Nanobody substitutions against a Vibrio cholerae response regulator

The target was a response regulator transcription factor from Vibrio cholerae, and the sequence used may represent just one of its domains. The binder was a nanobody of 113 residues. All the structures and binding effects described here were computed, and none was measured.

Target sequence: MKIMIVEDDRIQATSLKLKLRQLGLDDVILAENGFAALELCNKVGIDLMFCDIRMRQFDGISFFTKIT

Starting nanobody: EVQLVESGGGVVQPGGSLRLSCVASRIDVARYSTAWYRQTPGNQRDWLATITSFGDLVYADSVKGRFTVSRDNAKNTVYLQMNSLRPEDTALYYCRDGRYDYWGQGTLVTVSS

A model of the two together, with the target as the first chain:
């Protein structure tokens, strides 16, 4: 299962990645903004995405609209 | 304003290696992802690999195991190490920033015997 975390705060992103690893979910990609996330979503299969809706460059609603 | 400059291209024989460089100006490679693409004449640019600002590496299946991306934050540079090169790797190679606004001018790689 390939997971993506979309988060511009490095501490929050790495904290969530560590929590996922503790649950046995090791295949995790961190993307710093919606532009990077959208590019990678179009190129590789992502099964689950965690997106911080308060990101400065991209709110979660705008990003979600672009991936659909 | 933002500039990305690729270098390190050249002519090599099949099985050879090259290291490409992407030097960035006015964008911090530590804060934004950098992607490598290549293009042959008459075709769309093909994605090869991405390094995210967090340092995660993602590769296209066509280059996985042969190409490696690395980053030197002090030089504001991203590298593409290409090993086991084949004639079908002949292309113009580009880097792109994670804001999708800017491309470099490209560096030509020719693999022929």
């Amino acid at each position: 299962m390939k997971i993506m975390i979309v988060e511009d705060d490095r501490i929050q992103a790495t904290s969530l990645k560590l929590k996922l690893r503790q649950l046995g979910l090791d295949d995790v990609i961190l993307a710093e903004n919606g532009f990077a996330a959208l590019e990678l979503c179009n190129k590789v299969g992502i099964d689950l995405m965690f997106c911080d809706i308060r990101m400065r460059q991209f709110d979660g609603i705008s990003f979600f609209t672009k991936i659909t | 304003e933002v500039q990305l400059v690729e270098s390190g291209g050249g002519v090599v024989q099949p099985g050879g290696s090259l290291r490409l460089s992407c030097v960035a100006s006015r964008i911090d490679v530590a804060r934004y992802s950098t992607a490598w693409y290549r293009q042959t004449p008459g075709n769309q640019r093909d994605w090869l690999a991405t390094i995210t600002s967090f340092g995660d590496l993602v590769y296209a299946d066509s280059v996985k195991g042969r190409f490696t991306v690395s980053r030197d934050n002090a030089k504001n540079t991203v590298y593409l190490q290409m090993n086991s090169l084949r004639p079908e790797d002949t292309a113009l190679y580009y880097c792109r920033d994670g804001r999708y606004d800017y491309w470099g001018q490209g560096t030509l790689v020719t693999v022929s015997s």

The target's site took in helical residues (Arg10, Ala13, Phe35, Ala36, Glu39, Leu40 and Lys43), strand residues (Glu7, Val28, Ile29 and Leu30) and loop residues (Asp8, Asp9, Glu32, Asn33 and Val44). It therefore offered a mixture of charged and hydrophobic side chains. Numbering runs sequentially along each chain and follows no antibody scheme.

The starting nanobody could not be placed on the target with confidence, so its contacts were unknown. Each round was made on the best design so far and compared with it.

Round 1. R31P replaced an arginine in the nanobody's CDR1, which had no known partner on the target, with proline. The design ranked lower and was set aside. Its placement was also uncertain. Proline removes a positive charge and restricts the backbone, but no contacts were available to show whether either mattered.

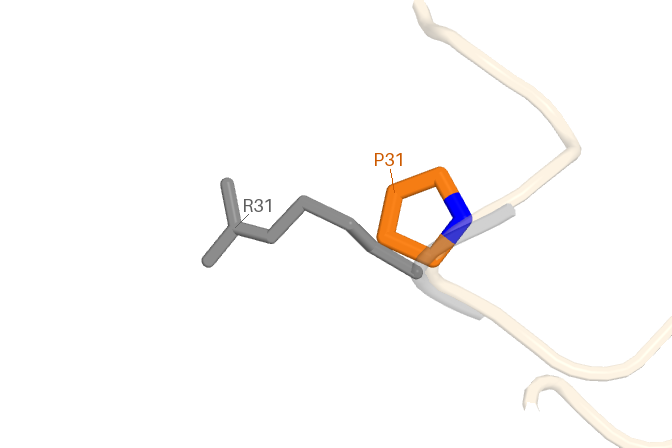
R31P, with no target residue near enough to draw; close-ups show the old side chain in gray, the new one in orange and target residues in blue. Dashes in these pictures mark polar contacts in a single prediction; some don't hold up in repeat predictions, and the text doesn't count them.

Round 2. A30L put a larger hydrophobic side chain at CDR1 Ala30, whose contacts were likewise unknown. Predicted affinity was about the same, and alanine stayed. The added bulk did not lead to a dependable binding arrangement.

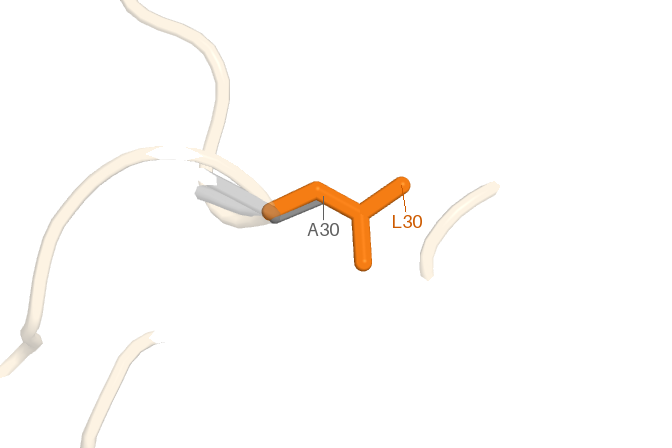
A30L, with no target residue close enough to be drawn.

Round 3. Y32D exchanged CDR1 Tyr32, another residue without established contacts, for aspartate. The variant was predicted to bind more weakly and was dropped. It still had no reliable position on the target. Trading an aromatic ring for a negative charge may be costly near an acidic surface, although that explanation was only a guess.

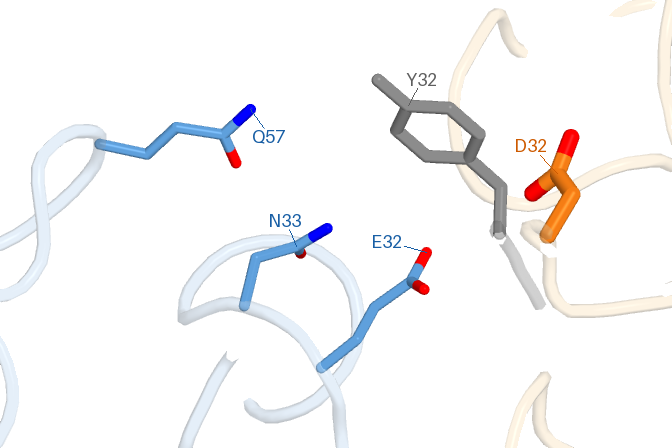
Y32D, shown with target residues Glu32, Asn33 and Gln57.

Round 4. T52R introduced a long, positively charged side chain in CDR2, where the role of Thr52 was unknown. Predicted affinity decreased, so threonine was retained. The docking remained too uncertain to supply a reason.

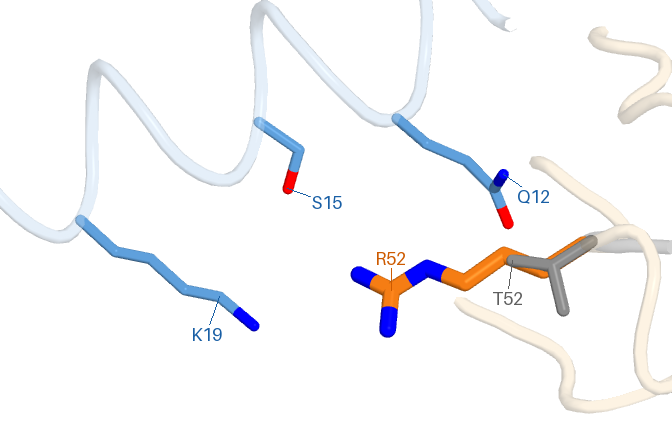
T52R, with the old binder laid onto the new pose and target Gln12, Ser15 and Lys19 drawn.

Round 5. Y100H swapped CDR3 Tyr100, which had no assigned partner, for the smaller and more polar ring of histidine. The design ranked about level with the starting nanobody and was not adopted. No trustworthy interface emerged with either ring.

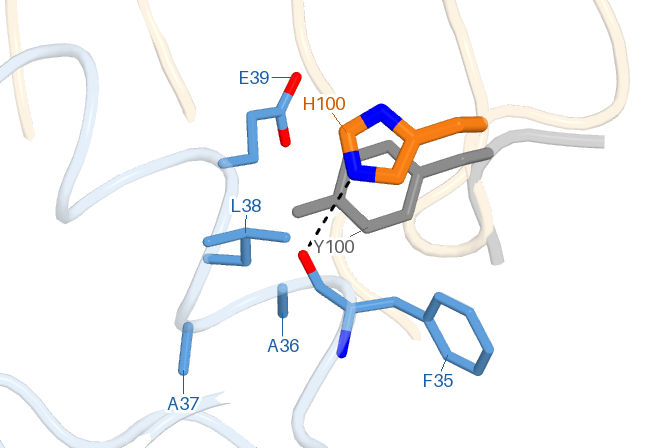
Y100H beside the target stretch from Phe35 to Glu39.

Round 6. T50V replaced the hydroxyl of CDR2 Thr50 with a methyl group, keeping nearly the same shape. What the threonine touched could not yet be said. The substitution was predicted to destabilize the complex and was discarded. The hydroxyl may have been useful, either within the nanobody or toward the target, but the unresolved placement left this open.

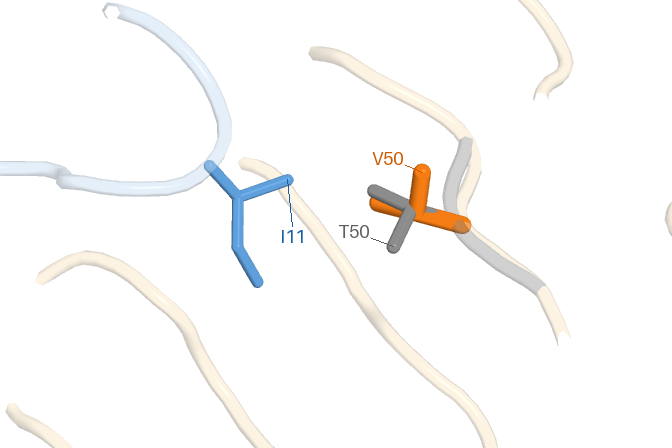
T50V, with the old binder superimposed on the new pose and target Ile11 drawn.

Round 7. R99L and Y100F together made CDR3 more hydrophobic, removing a charge and a hydroxyl whose partners were unknown. Predicted binding was essentially unchanged, and neither was kept. Extra hydrophobicity at these positions was not enough to settle the nanobody onto the target.

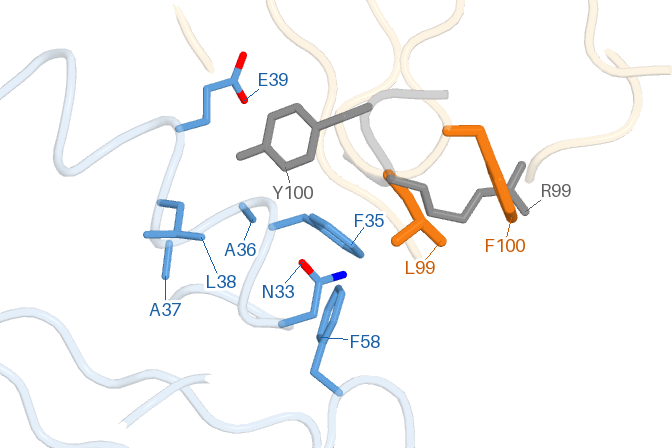
R99L and Y100F, with target residues including Asn33, Phe35, Glu39 and Phe58.

Round 8. S33N and A35K enlarged two small CDR1 residues, neither with defined contacts, and added a positive charge. The pair ranked lower and was rejected. Crowding was one possibility, but the binding mode stayed uncertain and the loss could not be assigned to either substitution.

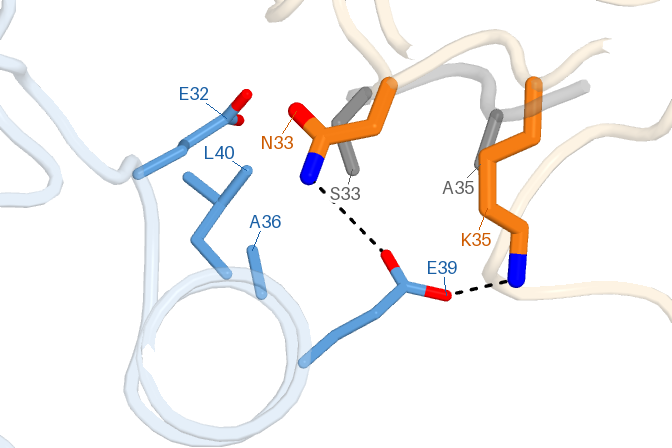
S33N and A35K, shown with target Glu32, Ala36, Glu39 and Leu40.

Round 9. S33G and F54G stripped the side chains from Ser33 in CDR1 and Phe54 in CDR2, whose interactions were still undetermined. This design was predicted to bind more weakly, and both original residues stayed. It gave no credible pose. Glycine offers little to pack against and loosens a loop, so either substitution could have contributed.

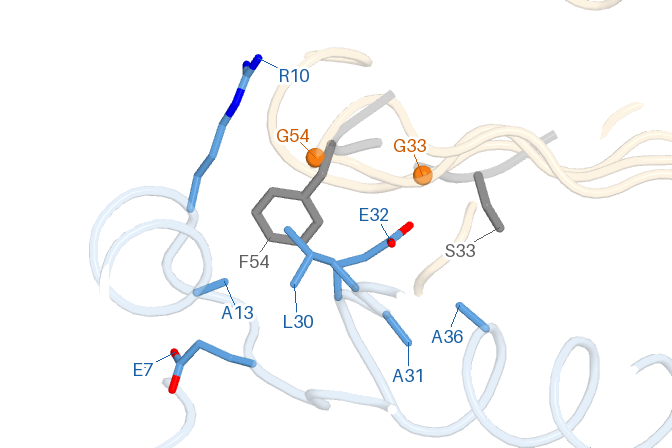
S33G and F54G, with target residues including Arg10, Ala13, Leu30, Glu32 and Ala36.

Round 10. R31T shortened the CDR1 arginine, while F54L replaced the CDR2 aromatic ring with a branched aliphatic group. Neither old residue had a known contact. Predicted affinity decreased, and the pair was dropped, again without a reliable placement. Every variant lacking Arg31 or Phe54 had so far ranked lower, although Phe54 had not been changed alone.

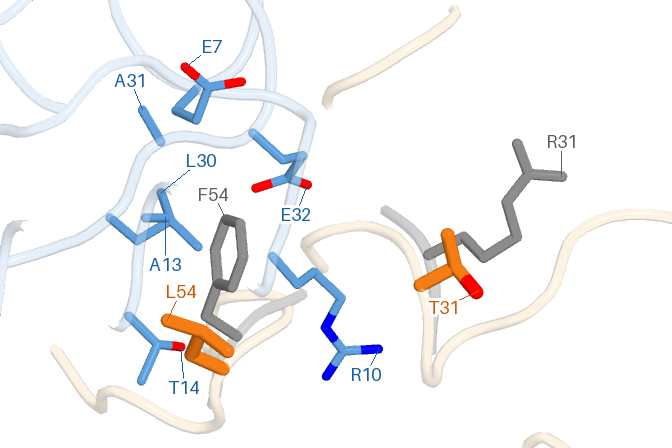
R31T and F54L, with target residues including Glu7, Arg10, Ala13, Leu30 and Glu32.

Round 11. S53L put a bulky hydrophobic side chain in place of CDR2 Ser53, which had no established partner. The variant ranked below the best design so far and was not kept. Leucine may have been too large for this part of the loop, but there was no dependable interface in which to check.

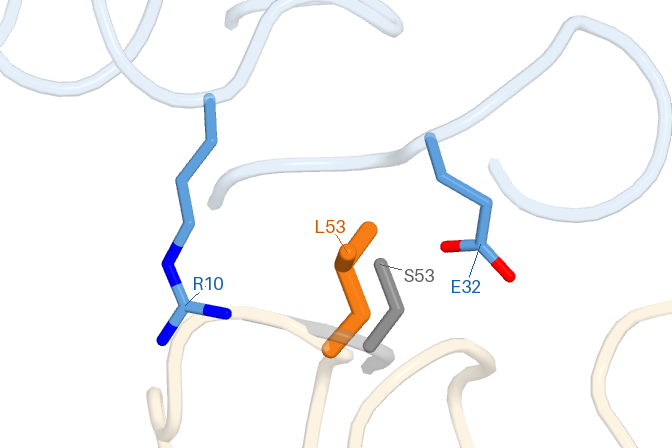
S53L next to target Arg10 and Glu32.

Round 12. A35H placed an imidazole ring at the end of CDR1, where the contacts of Ala35 were unknown. Predicted affinity hardly moved, so alanine remained. The position appeared to tolerate a larger residue, though the nanobody's placement was no clearer.

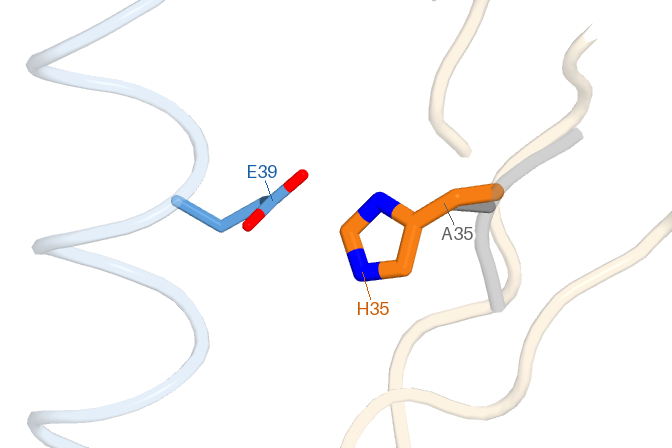
A35H, shown with target Glu39.

Round 13. G98Y gave CDR3 an aromatic side chain where Gly98 had offered only backbone, with no known contacts. The design was predicted to bind far more tightly and became the best design so far. For the first time, the nanobody took up a well-defined position. Its Tyr98 packed against the target's Ala36 and Glu39 and made a backbone hydrogen bond to the target's Asn33. The ring probably supplied a broad surface to rest on that helix, and replacing glycine may also have steadied the loop. Because this substitution was made alone, the large gain could be credited to it.

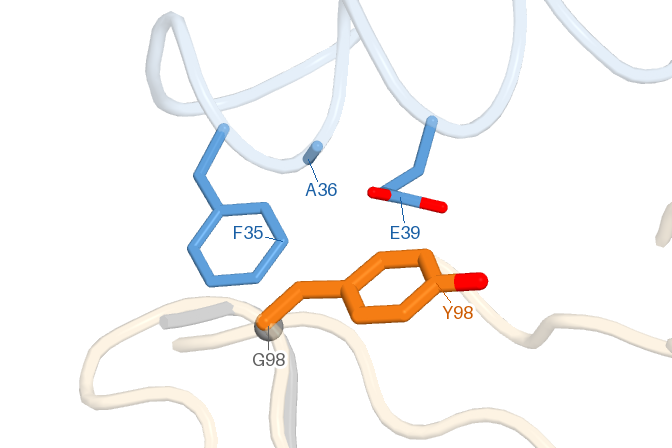
G98Y, shown with target Phe35, Ala36 and Glu39.

Round 14. S53A in CDR2 and D101G in CDR3 were made together on the Tyr98 design. Ser53 had packed against and hydrogen bonded to the target's Glu32, and had a backbone hydrogen bond to its Arg10. Asp101 had rested against the target's Phe35. The pair was predicted to stabilize the complex, and both were carried forward. Ala53 kept the backbone bond and the packing but lost the hydroxyl's bond to Glu32, while Gly101 only grazed Phe35. Elsewhere, nanobody Tyr37 gained a hydrogen bond to target Glu39, and nanobody Val58 lost contact with target Leu40. Position 53 seemed to need a small residue more than a hydroxyl, which would also fit the leucine result. Removing an aspartate from beside a hydrophobic ring may have helped as well, but the two effects were not separated.

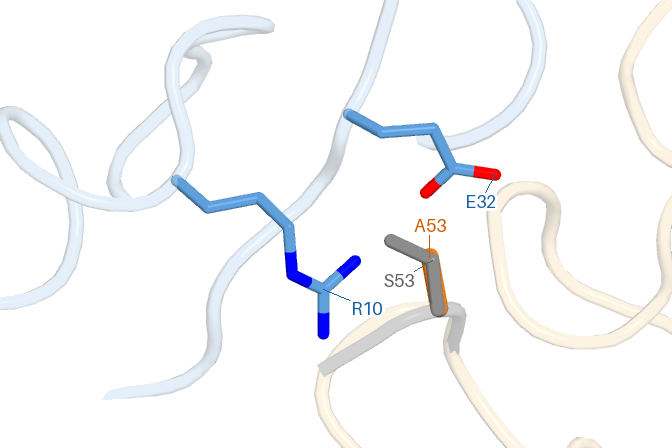
S53A, shown with target Arg10 and Glu32.

Round 15. S33Q lengthened CDR1 Ser33, which had hydrogen bonded to the target's Glu32 through both backbone and side chain. Predicted affinity decreased, and serine was retained. Gln33 kept the backbone bond but lost the side-chain bond, reaching instead to the target's Ala36 and Leu40. Nanobody Tyr32 picked up packing against target Glu32, and Thr52 replaced Thr50 against target Leu40. The salt bridge from nanobody Arg96 to target Glu39 disappeared, as did the hydrogen bond from nanobody Asp56 to the backbone of target Leu30. The longer side chain probably shifted the interface, and the new packing did not make up for the lost polar interactions.

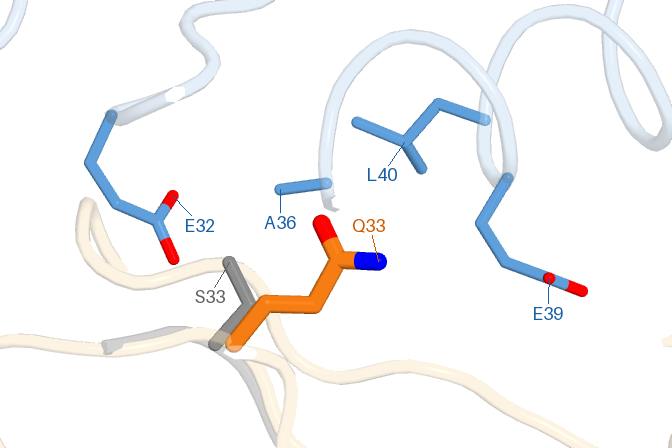
S33Q, shown with target Glu32, Ala36, Glu39 and Leu40.

Round 16. F54Y added a hydroxyl to the CDR2 ring, and Y98I replaced the CDR3 ring with isoleucine. Phe54 had packed against the target's Arg10, Ala13, Leu30, Ala31 and Glu32. Tyr98 had by then been lying against the target's Phe35, Ala36 and Glu39, with its backbone bond to Asn33. The design ranked about the same, and neither substitution was adopted. Tyr54 preserved the packing and added a hydrogen bond to the backbone of target Glu7, whereas Ile98 touched only Glu39. Nanobody Trp47 gained contact with target Val44, nanobody Thr52 packed against target Leu30 and bonded to its backbone, and nanobody Arg96 lost contact with target Phe35. Gains around CDR2 may have offset losses around CDR3, though neither substitution was tested alone.

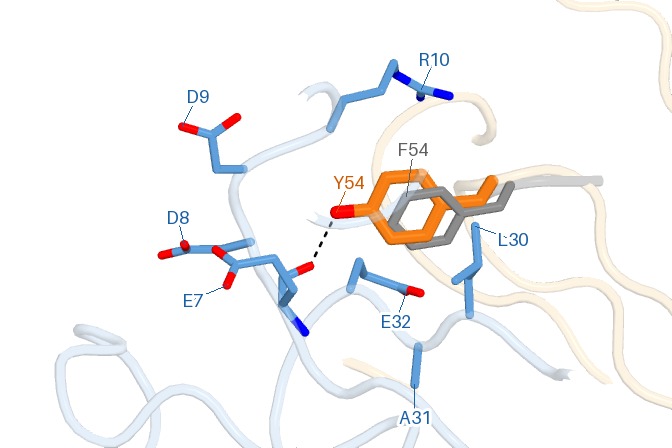
F54Y, with target residues including Glu7, Arg10, Leu30 and Glu32.

Round 17. S33T added a methyl group to CDR1 Ser33, the residue whose backbone and hydroxyl bonded to the target's Glu32. Predicted affinity was much as before, so serine stayed. Thr33 reproduced that hydrogen bonding, although nanobody Tyr37 lost its bond to target Glu39. A short, hydroxyl-bearing side chain appeared to be what suited this position. That reading fit the glutamine result and was compatible with the earlier paired substitutions to asparagine and glycine.

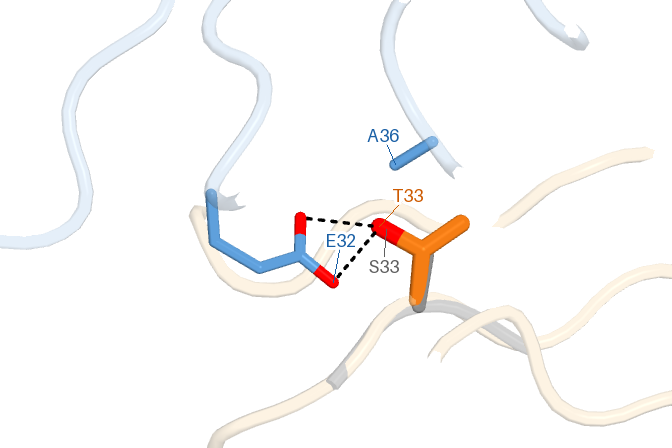
S33T, shown with target Glu32 and Ala36.

Round 18. D56F replaced CDR2 Asp56 with phenylalanine. The aspartate had formed a salt bridge with the target's Lys17, packed against its Ile29 and hydrogen bonded to the backbone of its Leu30. The substitution was predicted to destabilize the complex and was discarded. Phe56 packed against Ile29 and Leu30 but made neither polar interaction. The ring may have covered the backbone of the target's strand without giving it a hydrogen-bonding partner, a cost that hydrophobic contact did not repay.

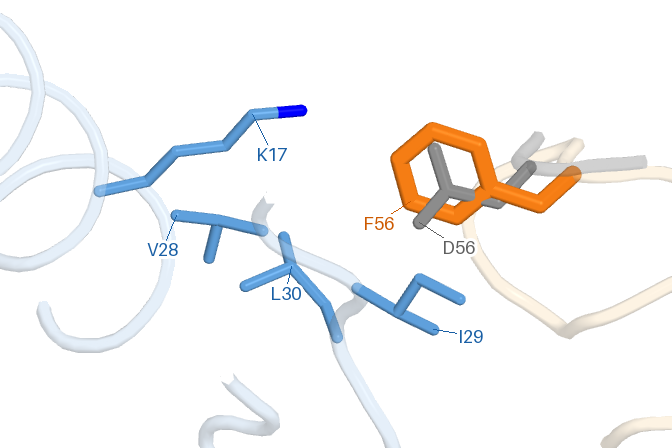
D56F, shown with target Lys17, Val28, Ile29 and Leu30.

Round 19. D56S put a small, neutral residue at the same position, where Asp56 had engaged the target's Lys17, Ile29 and Leu30 backbone. The design was predicted to bind more tightly and became the best design so far. Ser56 gave up the salt bridge but kept the Ile29 packing and the bond to the Leu30 backbone. Nanobody Thr52 also bonded to that backbone, nanobody Ala53 gained a backbone hydrogen bond to target Glu32, and nanobody Trp47 reached target Val44. The bond from nanobody Tyr37 to target Glu39 was lost, along with the contact between nanobody Phe54 and target Ala31. Comparing aspartate, phenylalanine and serine suggested that the hydrogen bond to the strand mattered more than the salt bridge. The smaller residue may also have let CDR2 settle closer.

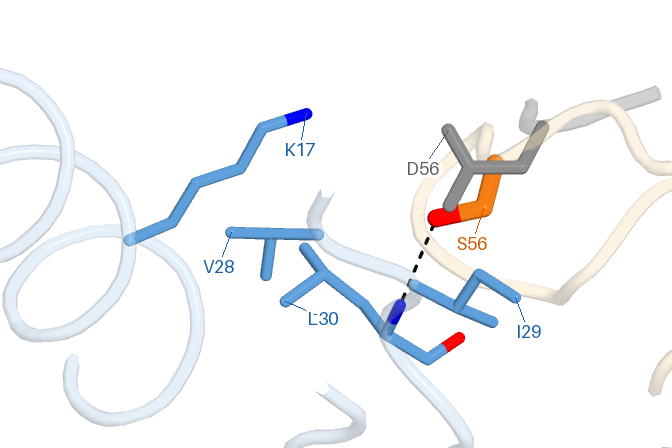
D56S, shown with target Lys17, Val28, Ile29 and Leu30.

The best design overall carried S53A, D56S, G98Y and D101G. It ranked far higher than the starting nanobody and had a confidently predicted interface.

Final nanobody: EVQLVESGGGVVQPGGSLRLSCVASRIDVARYSTAWYRQTPGNQRDWLATITAFGSLVYADSVKGRFTVSRDNAKNTVYLQMNSLRPEDTALYYCRDYRYGYWGQGTLVTVSS

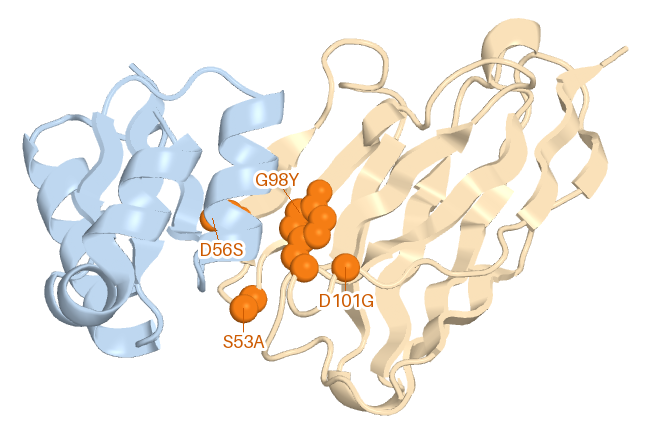
The whole final complex, with the target in pale blue, the binder in pale orange and the side chains that differ from the start as orange spheres.

The predictions favored a binder that covered the target's Phe35, Ala36 and Glu39 while hydrogen bonding to its Leu30 backbone and Glu32. On the helix side, tyrosine at nanobody position 98 gave the largest predicted gain, and Arg96 beside it packed against target Phe35 and formed a salt bridge with target Glu39. Glycine at nanobody position 101 was favored over aspartate, though it was tried only in combination with S53A.

Along the target's strand and the loop after it, the predictions favored small nanobody residues: serine or threonine at 33, alanine at 53 and serine at 56, with Thr52 also bonding to the target backbone. An aromatic residue appeared to suit nanobody position 54, where phenylalanine lay against the target's Asp8, Asp9, Arg10, Ala13, Leu30 and Glu32. Further packing came from nanobody Thr50 and Val58 around target Leu40, and from framework Tyr37 and Trp47 around target Lys43 and Val44.

The predictions disfavored long or bulky side chains at nanobody positions 33, 53 and 56, and they preferred serine at 56 to aspartate despite the lost salt bridge to target Lys17. More tentatively, since no reliable pose supported those comparisons, they also favored leaving the nanobody's Arg31, Tyr32, Thr50 and Thr52 in place.